User: The target is a thioesterase domain-containing protein, possibly just one domain of it, and the binder is a nanobody.

Target sequence: MSSPKFSQAAEQLMQLRGLGPLAEKMGIQILELSAERAVATMPVEGNTQPLGVLHGGAHVVLGESLGSFAANVWAHPDKFAVGIEVNASHSKSVTSGTVTAVCTALNLGKTLATHEIVISDESGRRLSTVRITNFLKEKKS

Starting nanobody: QVQLVESGGGLVQAEGSLRLSCLVSGDVSFTGSVGWYRQAPGKQREFVARIESDGIIEYADSVRGRFTISKDNSKKTLYLQMGSLQPEDTAVYYCRLYWFLEYWGQGTQVTVSS

Computed backbone of the complex, before any changes:
């Protein structure tokens, strides 16, 4: 039995905001979203570095976007997430097609949320591993 | 589910005007990026105009000065006012919404006769 693609908390947050213009320029689409798990895609075309491979920084933007939204789902409605650290290890390259990012929560706390994002090509090869730490701040009324 | 339905297309003489509408329905926020694309026979779909989520408006060079994009948030409706139409503007026009996913309408035909 599969889980809903978007948690109820995610659907509530999605009504308040979209992904923003950077994600749109890069072609990022979120297919699943919850505090514990999220899935997104991004095309290689338009996101390449000068030698024609997917830019290492594009992995970082994809991972940060996905992890930050997952953290905001966790924090909403009382808090919001502020990214304070992101790191990535790029292990393989790709020149075409669509990459898939799978975000998994490592820790969902009261003050910090940490997510790992594994980015793979269409054949399932791991291309990059991104980790983001979000600080959870109280909202002001 | 989310639906985008275009209307307002038709046959018009060169130098004429048309106003396209796109009604967005379903469980979706109308605060995402919204825009118009078009596809002429035998060609790839191309960008026409967009209102980004932060309100910035962009136009393709080929339509700048002739087309005006606007939206009505209360009616969840996107508009494209097309003026000074030329035969080269003949295409199927598609409404697009980008929120967390990309959503497309089914399109409306615009035909500009000389």
């Amino acid at each position: 039995m599969s889980s809903p693609k978007f948690s109820q908390a995610a659907e509530q947050l999605m009504q308040l905001r979209g992904l923003g213009p950077l994600a749109e320029k890069m072609g990022i689409q979120i297919l699943e979203l919850s505090a514990e798990r999220a899935v997104a895609t991004m095309p290689v075309e338009g996101n390449t570095q000068p030698l024609g491979v997917l830019h290492g920084g594009a992995h970082v933007v994809l991972g940060e976007s996905l992890g930050s939204f997952a953290a905001n789902v966790w924090a909403h409605p009382d808090k919001f997430a502020v990214g304070i650290e992101v790191n990535a290890s790029h292990s393989k390259s790709v020149t075409s097609g669509t990459v898939t990012a799978v975000c998994t929560a490592l820790n969902l706390g009261k003050t910090l949320a940490t997510h790992e994002i594994v980015i793979s090509d269409e054949s399932g090869r791991r291309l990059s591993t991104v980790r983001i730490t979000n600080f959870l701040k109280e909202k002001k009324s | 589910q989310v639906q985008l339905v275009e209307s307002g297309g038709g046959l018009v003489q060169a130098e004429g005007s048309l106003r396209l509408s796109c009604l967005v329905s379903g469980d979706v926020s109308f605060t995402g990026s919204v825009g118009w694309y078009r596809q002429a026979p035998g060609k790839q779909r191309e960008f026409v105009a967009r209102i980004e989520s932060d309100g910035i408006i962009e136009y393709a060079d080929s339509v700048r000065g002739r087309f005006t994009i606007s939206k009505d948030n209360s009616k969840k409706t996107l508009y494209l006012q097309m003026g000074s139409l030329q035969p080269e503007d003949t295409a199927v026009y598609y409404c697009r919404l980008y929120w967390f996913l990309e959503y497309w309408g089914q399109g409306t035909q615009v035909t500009v006769s000389s």

Where is the site?

Model: It spans the target's helical M14–L16 and P21–K25, the loop between them, G27 through strand residue L31, and F69. Structures and outcomes alike are computed, with effects on binding estimated from modelled interfaces rather than measured. Numbering is sequential along each chain, not an antibody scheme.

User: The first step edits the binder's CDR3 with W99F and F100V. W99 touches target M14, Q15 and the loop backbone, while F100 lies against target M14, L19, I30 and F69. What happens?

Model: The pair is predicted to be very harmful, and no reliable pose emerges. Valine may be too small for that hydrophobic patch, though neither edit is isolated.

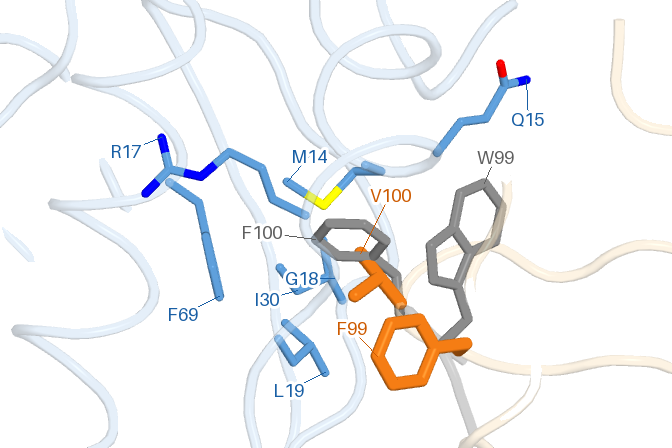
W99F and F100V near target M14, L19 and F69, with old side chains gray, new ones orange and target residues blue. Throughout, dashed lines are the polar contacts of just the one model drawn; only those that persist from model to model count as bonds in the text.

User: What about Y98H? The tyrosine contacts target L19, A23, E24 and I28.

Model: Predicted affinity rises, making this the baseline. Histidine keeps the hydrogen bond to the target's I28 backbone and rests on E24 and G27. Binder R96 loses its salt bridge to target E24, but S53 bonds there instead, and binder L101 and E102 gain strand contacts. The smaller ring probably lets CDR3 settle differently.

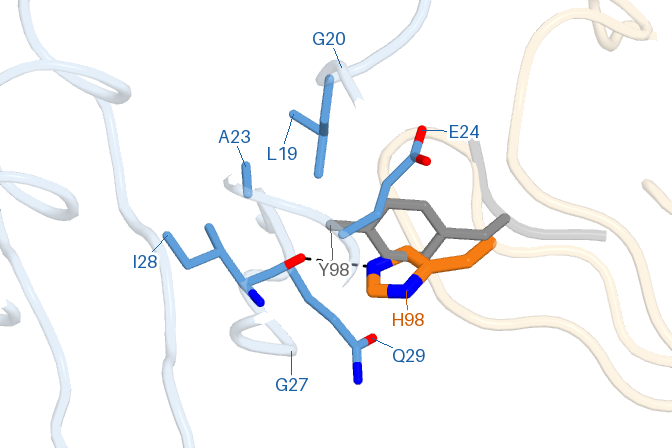
Y98H beside target E24, G27 and I28.

User: And V28T with S33D, in CDR1? The old residues graze target Q15 and E24, respectively.

Model: This variant is far less likely to bind, by the model, and has no dependable pose. Aspartate might repel target E24, but the threonine could also contribute.

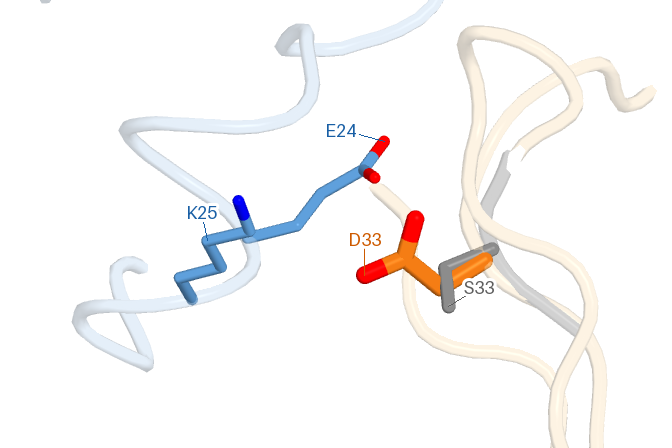
S33D near target E24 and K25, laid onto the earlier design's pose.

User: Next come G32H and F100M. G32 skims target E24, and F100 covers the hydrophobic patch.

Model: Predicted affinity falls sharply, with no convincing placement. Flexible methionine may replace a flat ring poorly, or histidine may crowd the space glycine leaves.

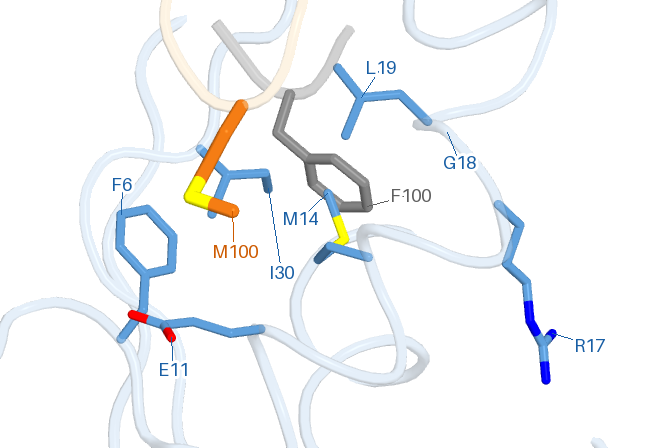
F100M near target M14, L19 and I30.

User: How do E52I, D54E and W99E fare? In CDR2, E52 pairs with target K25 and D54 touches P21; W99 rests on target M14 and Q15.

Model: Together they are predicted to be very harmful, leaving the pose uncertain. Removing a salt bridge and putting charge beside methionine are both plausible costs.

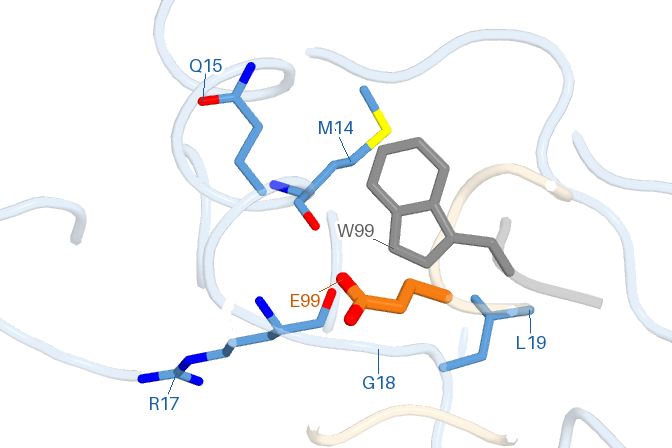
W99E near target M14 and Q15.

User: What of V28I with E102I? V28 brushes target Q15, and E102 makes a backbone hydrogen bond with target Q29.

Model: Predicted affinity rises greatly, and both enter the baseline. Binder I102 keeps that bond and adds packing against target Q29, while binder I28 still only brushes Q15. That points toward position 102, whose branched side chain should suit a strand, without separating the edits.

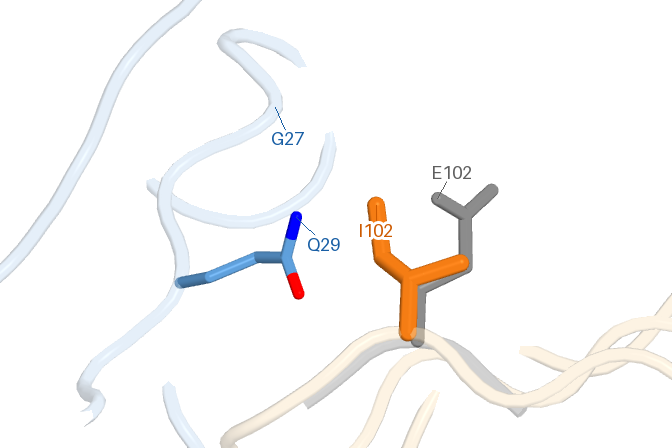
E102I beside target G27 and Q29.

User: Suppose the edit is S29V, where serine sits against target Q15?

Model: It is predicted to be harmless but no help, so the baseline stays. Valine makes the same contact, while binder T31 loses a hydrogen bond to target G18.

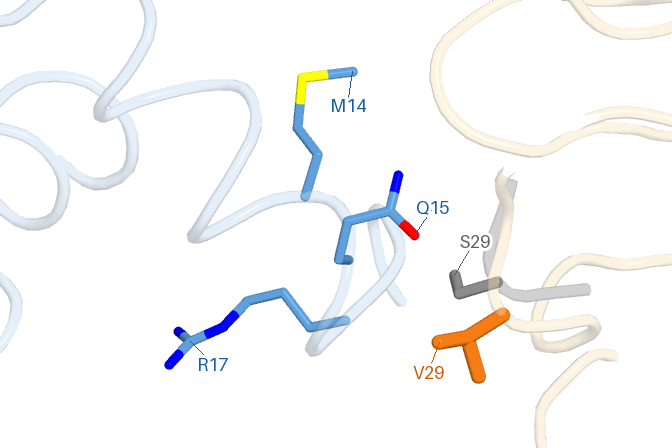
S29V near target M14, Q15 and R17.

User: And S29V together with L101V, whose leucine lies on target L31?

Model: Predicted affinity again holds about level. V101 only grazes the target strand, and binder E52 loses its salt bridge to K25, so those contacts appear dispensable here.

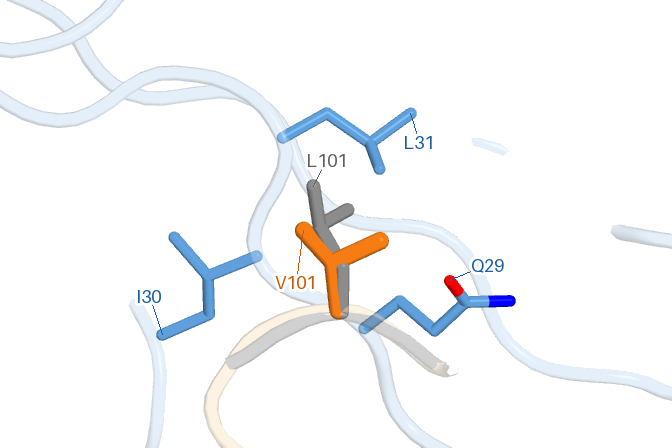
L101V beside target Q29, I30 and L31.

User: What does L101V do alone, replacing that same leucine on target L31?

Model: The design is about as likely to bind, by the model, and the baseline is unchanged. Valine's contact is faint, suggesting the leucine's packing adds little.

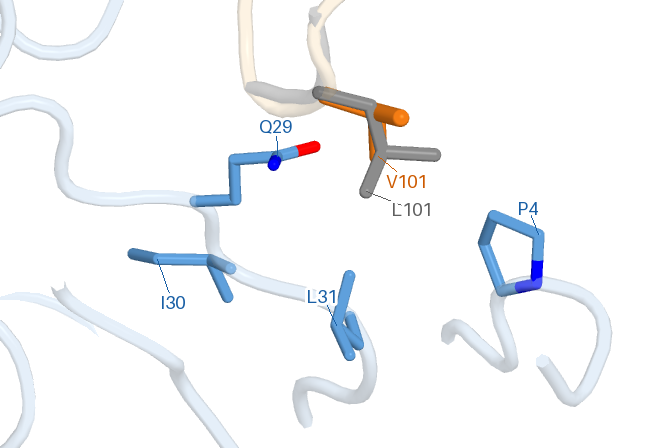
L101V near target P4 and Q29–L31.

User: This step combines S29V, V34M and W99F. S29 touches target Q15, V34 has no consistent target contact, and W99 lies on target M14.

Model: The combination is predicted to be very helpful and becomes the baseline. V29 bonds backbone to backbone with target M14 and packs along Q15–R17. F99 touches target M14, R17 and G18, while M34 still lacks steady contact. Binder I28 now reaches target M14, and D54 takes over the K25 salt bridge. Since S29V alone changed little, a smaller ring at 99 may let CDR1 approach, though V34M could matter too.

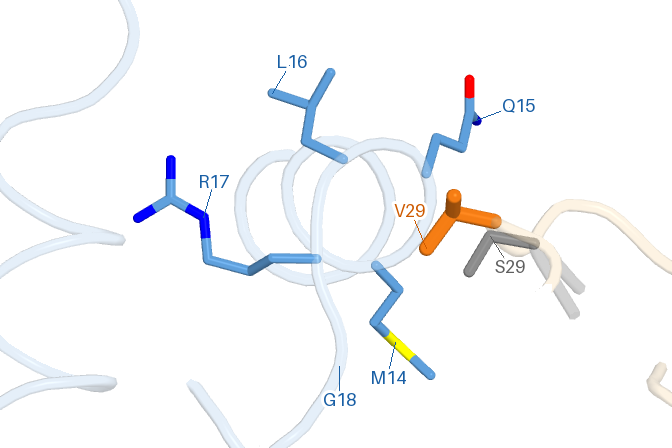
S29V alongside target M14–G18.

User: How about V29H and F100Y? V29 lies along target M14–R17, and F100 contacts target F6, M14, L19, I30 and F69.

Model: Predicted affinity drops steeply. H29 retains only target Q15, and binder I28 leaves M14. Y100 gains a hydrogen bond to the target's R17 backbone but loses F6. Loosened CDR1 packing is a plausible cause, though tyrosine may share responsibility.

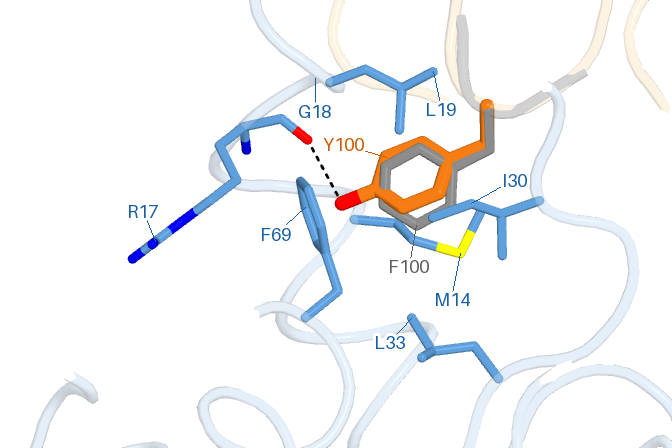
F100Y among target M14, R17, I30 and F69.

User: And D27A with S53N? D27 lightly touches target Q15, and S53 hydrogen-bonds to target E24.

Model: These are predicted to be very harmful. A27 remains marginal, N53 loses the bond, and binder I28 and D54 slip off target M14 and P21. Serine's short hydroxyl may fit best here, but it is not tested alone.

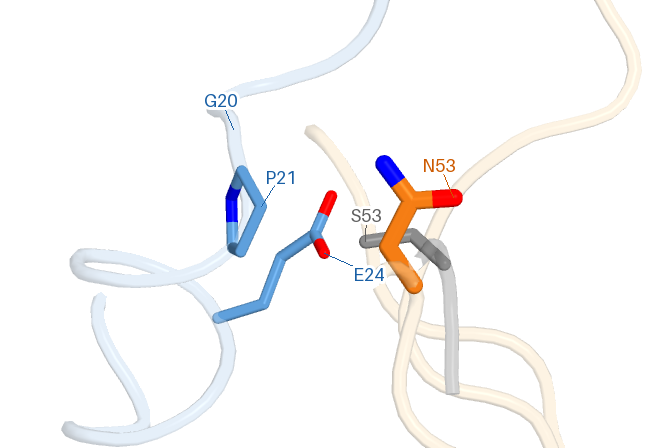
S53N near target G20, P21 and E24.

User: What follows from H98F, L101R and I102E? The old residues rest on target E24 and G27, on L31, and on Q29, respectively.

Model: Binding becomes much less likely, by the model, and no trustworthy pose appears. Phenylalanine cannot make histidine's side-chain hydrogen bond, and two charges replace hydrophobic strand contacts; any of these could matter.

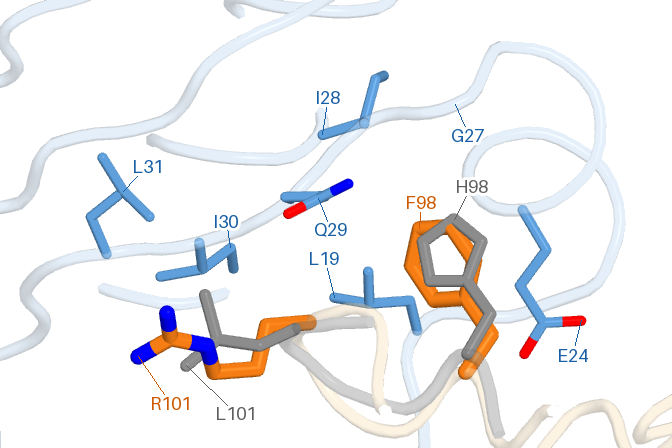
H98F and L101R along target G27–L31.

User: What about L101V with I102E, at the residues touching target L31 and Q29?

Model: Predicted affinity falls. V101 still packs against target L31, but E102 loses both the backbone bond and close contact with Q29. L101V was neutral on an earlier baseline, so glutamate is the likelier cause.

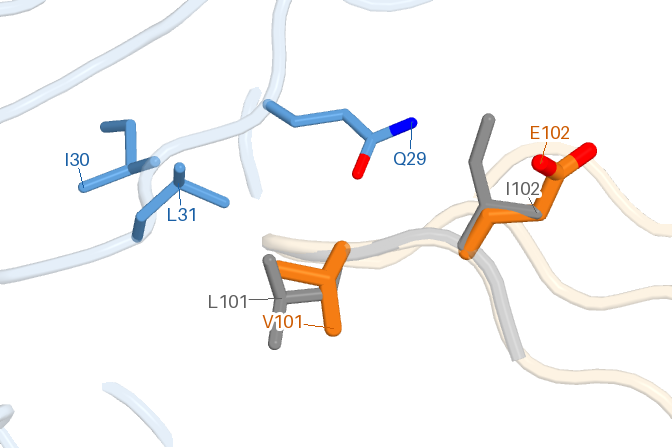
L101V and I102E beside target Q29–L31.

User: Consider I28L, S33I and F100W. Binder I28 touches target M14, S33 grazes E24, and F100 occupies the hydrophobic patch.

Model: The set is predicted to be very harmful. With no credible pose, contacts cannot show which edit is responsible.

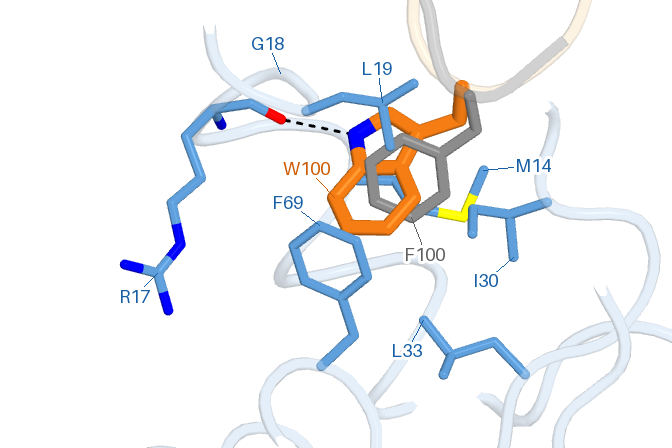
F100W near target M14, I30 and F69.

User: And F100W by itself, in that same patch?

Model: It is predicted to be harmless, and the baseline stays. Tryptophan reaches target A10, L13 and L33 but gives up packing on I30, so the patch seems to accept a larger ring without rewarding it. The previous step's loss therefore probably involves I28L or S33I.

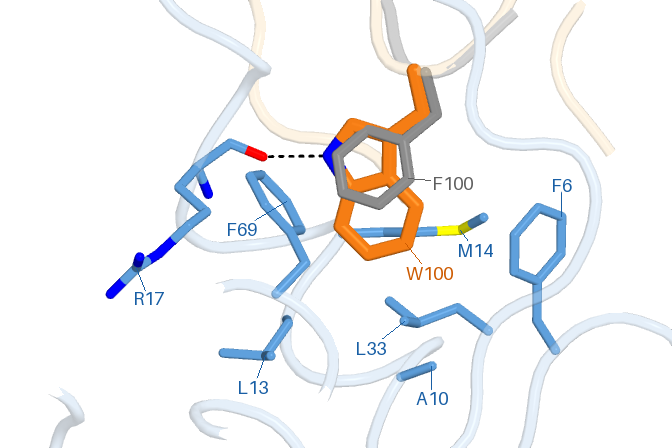
F100W among target F6, A10, L13 and L33.

User: What if H98Y restores tyrosine? Histidine touches target E24 and G27 and bonds to the I28 backbone.

Model: Predicted affinity falls a long way. Tyrosine adds contacts with target L19 and A23, yet binder I28 and V29 lose their hold on M14, and D54 leaves P21. The bulkier ring seems to gain locally while displacing the other loops.

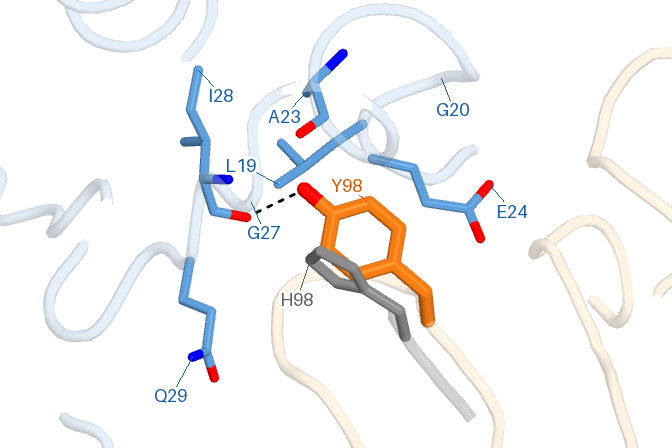
H98Y beside target L19, A23, E24 and I28.

User: How do I28T, V29F and L101V do? Binder I28 and V29 hold target M14–R17, and L101 touches L31.

Model: The variant is far less likely to bind, by the model. T28 loses steady contact, F29 loses the M14 backbone bond and R17, and V101 only skims the strand. Given L101V's earlier neutrality, the CDR1 edits are the main suspects.

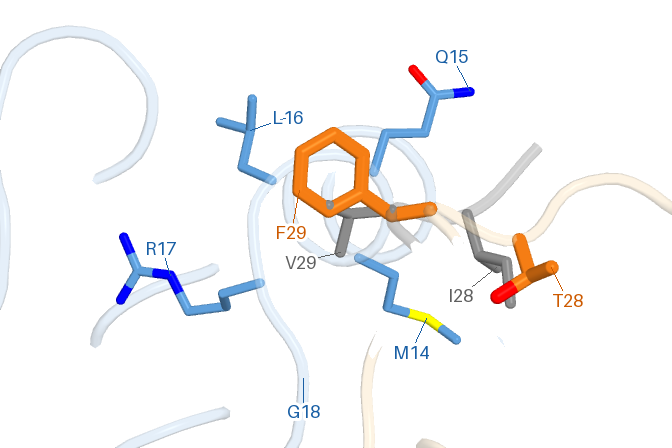
I28T and V29F near target M14–G18.

User: Which design is best overall, and what does this target want?

Model: The best carries V28I, S29V, V34M, Y98H, W99F and E102I. It has a confidently modelled interface and is predicted to bind far better than the start.

Final nanobody: QVQLVESGGGLVQAEGSLRLSCLVSGDIVFTGSMGWYRQAPGKQREFVARIESDGIIEYADSVRGRFTISKDNSKKTLYLQMGSLQPEDTAVYYCRLHFFLIYWGQGTQVTVSS

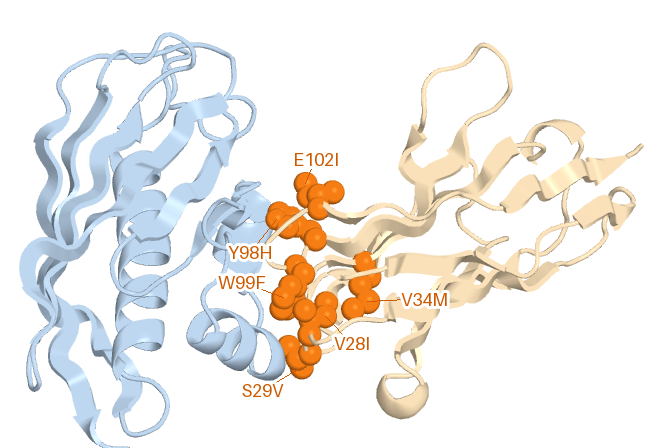
The final complex, with the target pale blue, the binder pale orange and side chains that differ from the start as orange spheres.

The predictions favor a CDR3 with phenylalanine or tryptophan at 100, against the target's hydrophobic M14, L19 and F69. They prefer histidine at 98 beside target E24 and G27, and isoleucine at 102 along target Q29, while 101 tolerates leucine or valine. Evidence from combined edits also supports phenylalanine at 99, branched hydrophobic residues at binder 28 and 29 against target M14–R17, and polar S53 and D54 facing target E24 and K25.

They argue against tyrosine at 98 and probably glutamate at 102. Less certainly, avoid rings at 29, nonaromatic residues at 100 and acid facing target E24.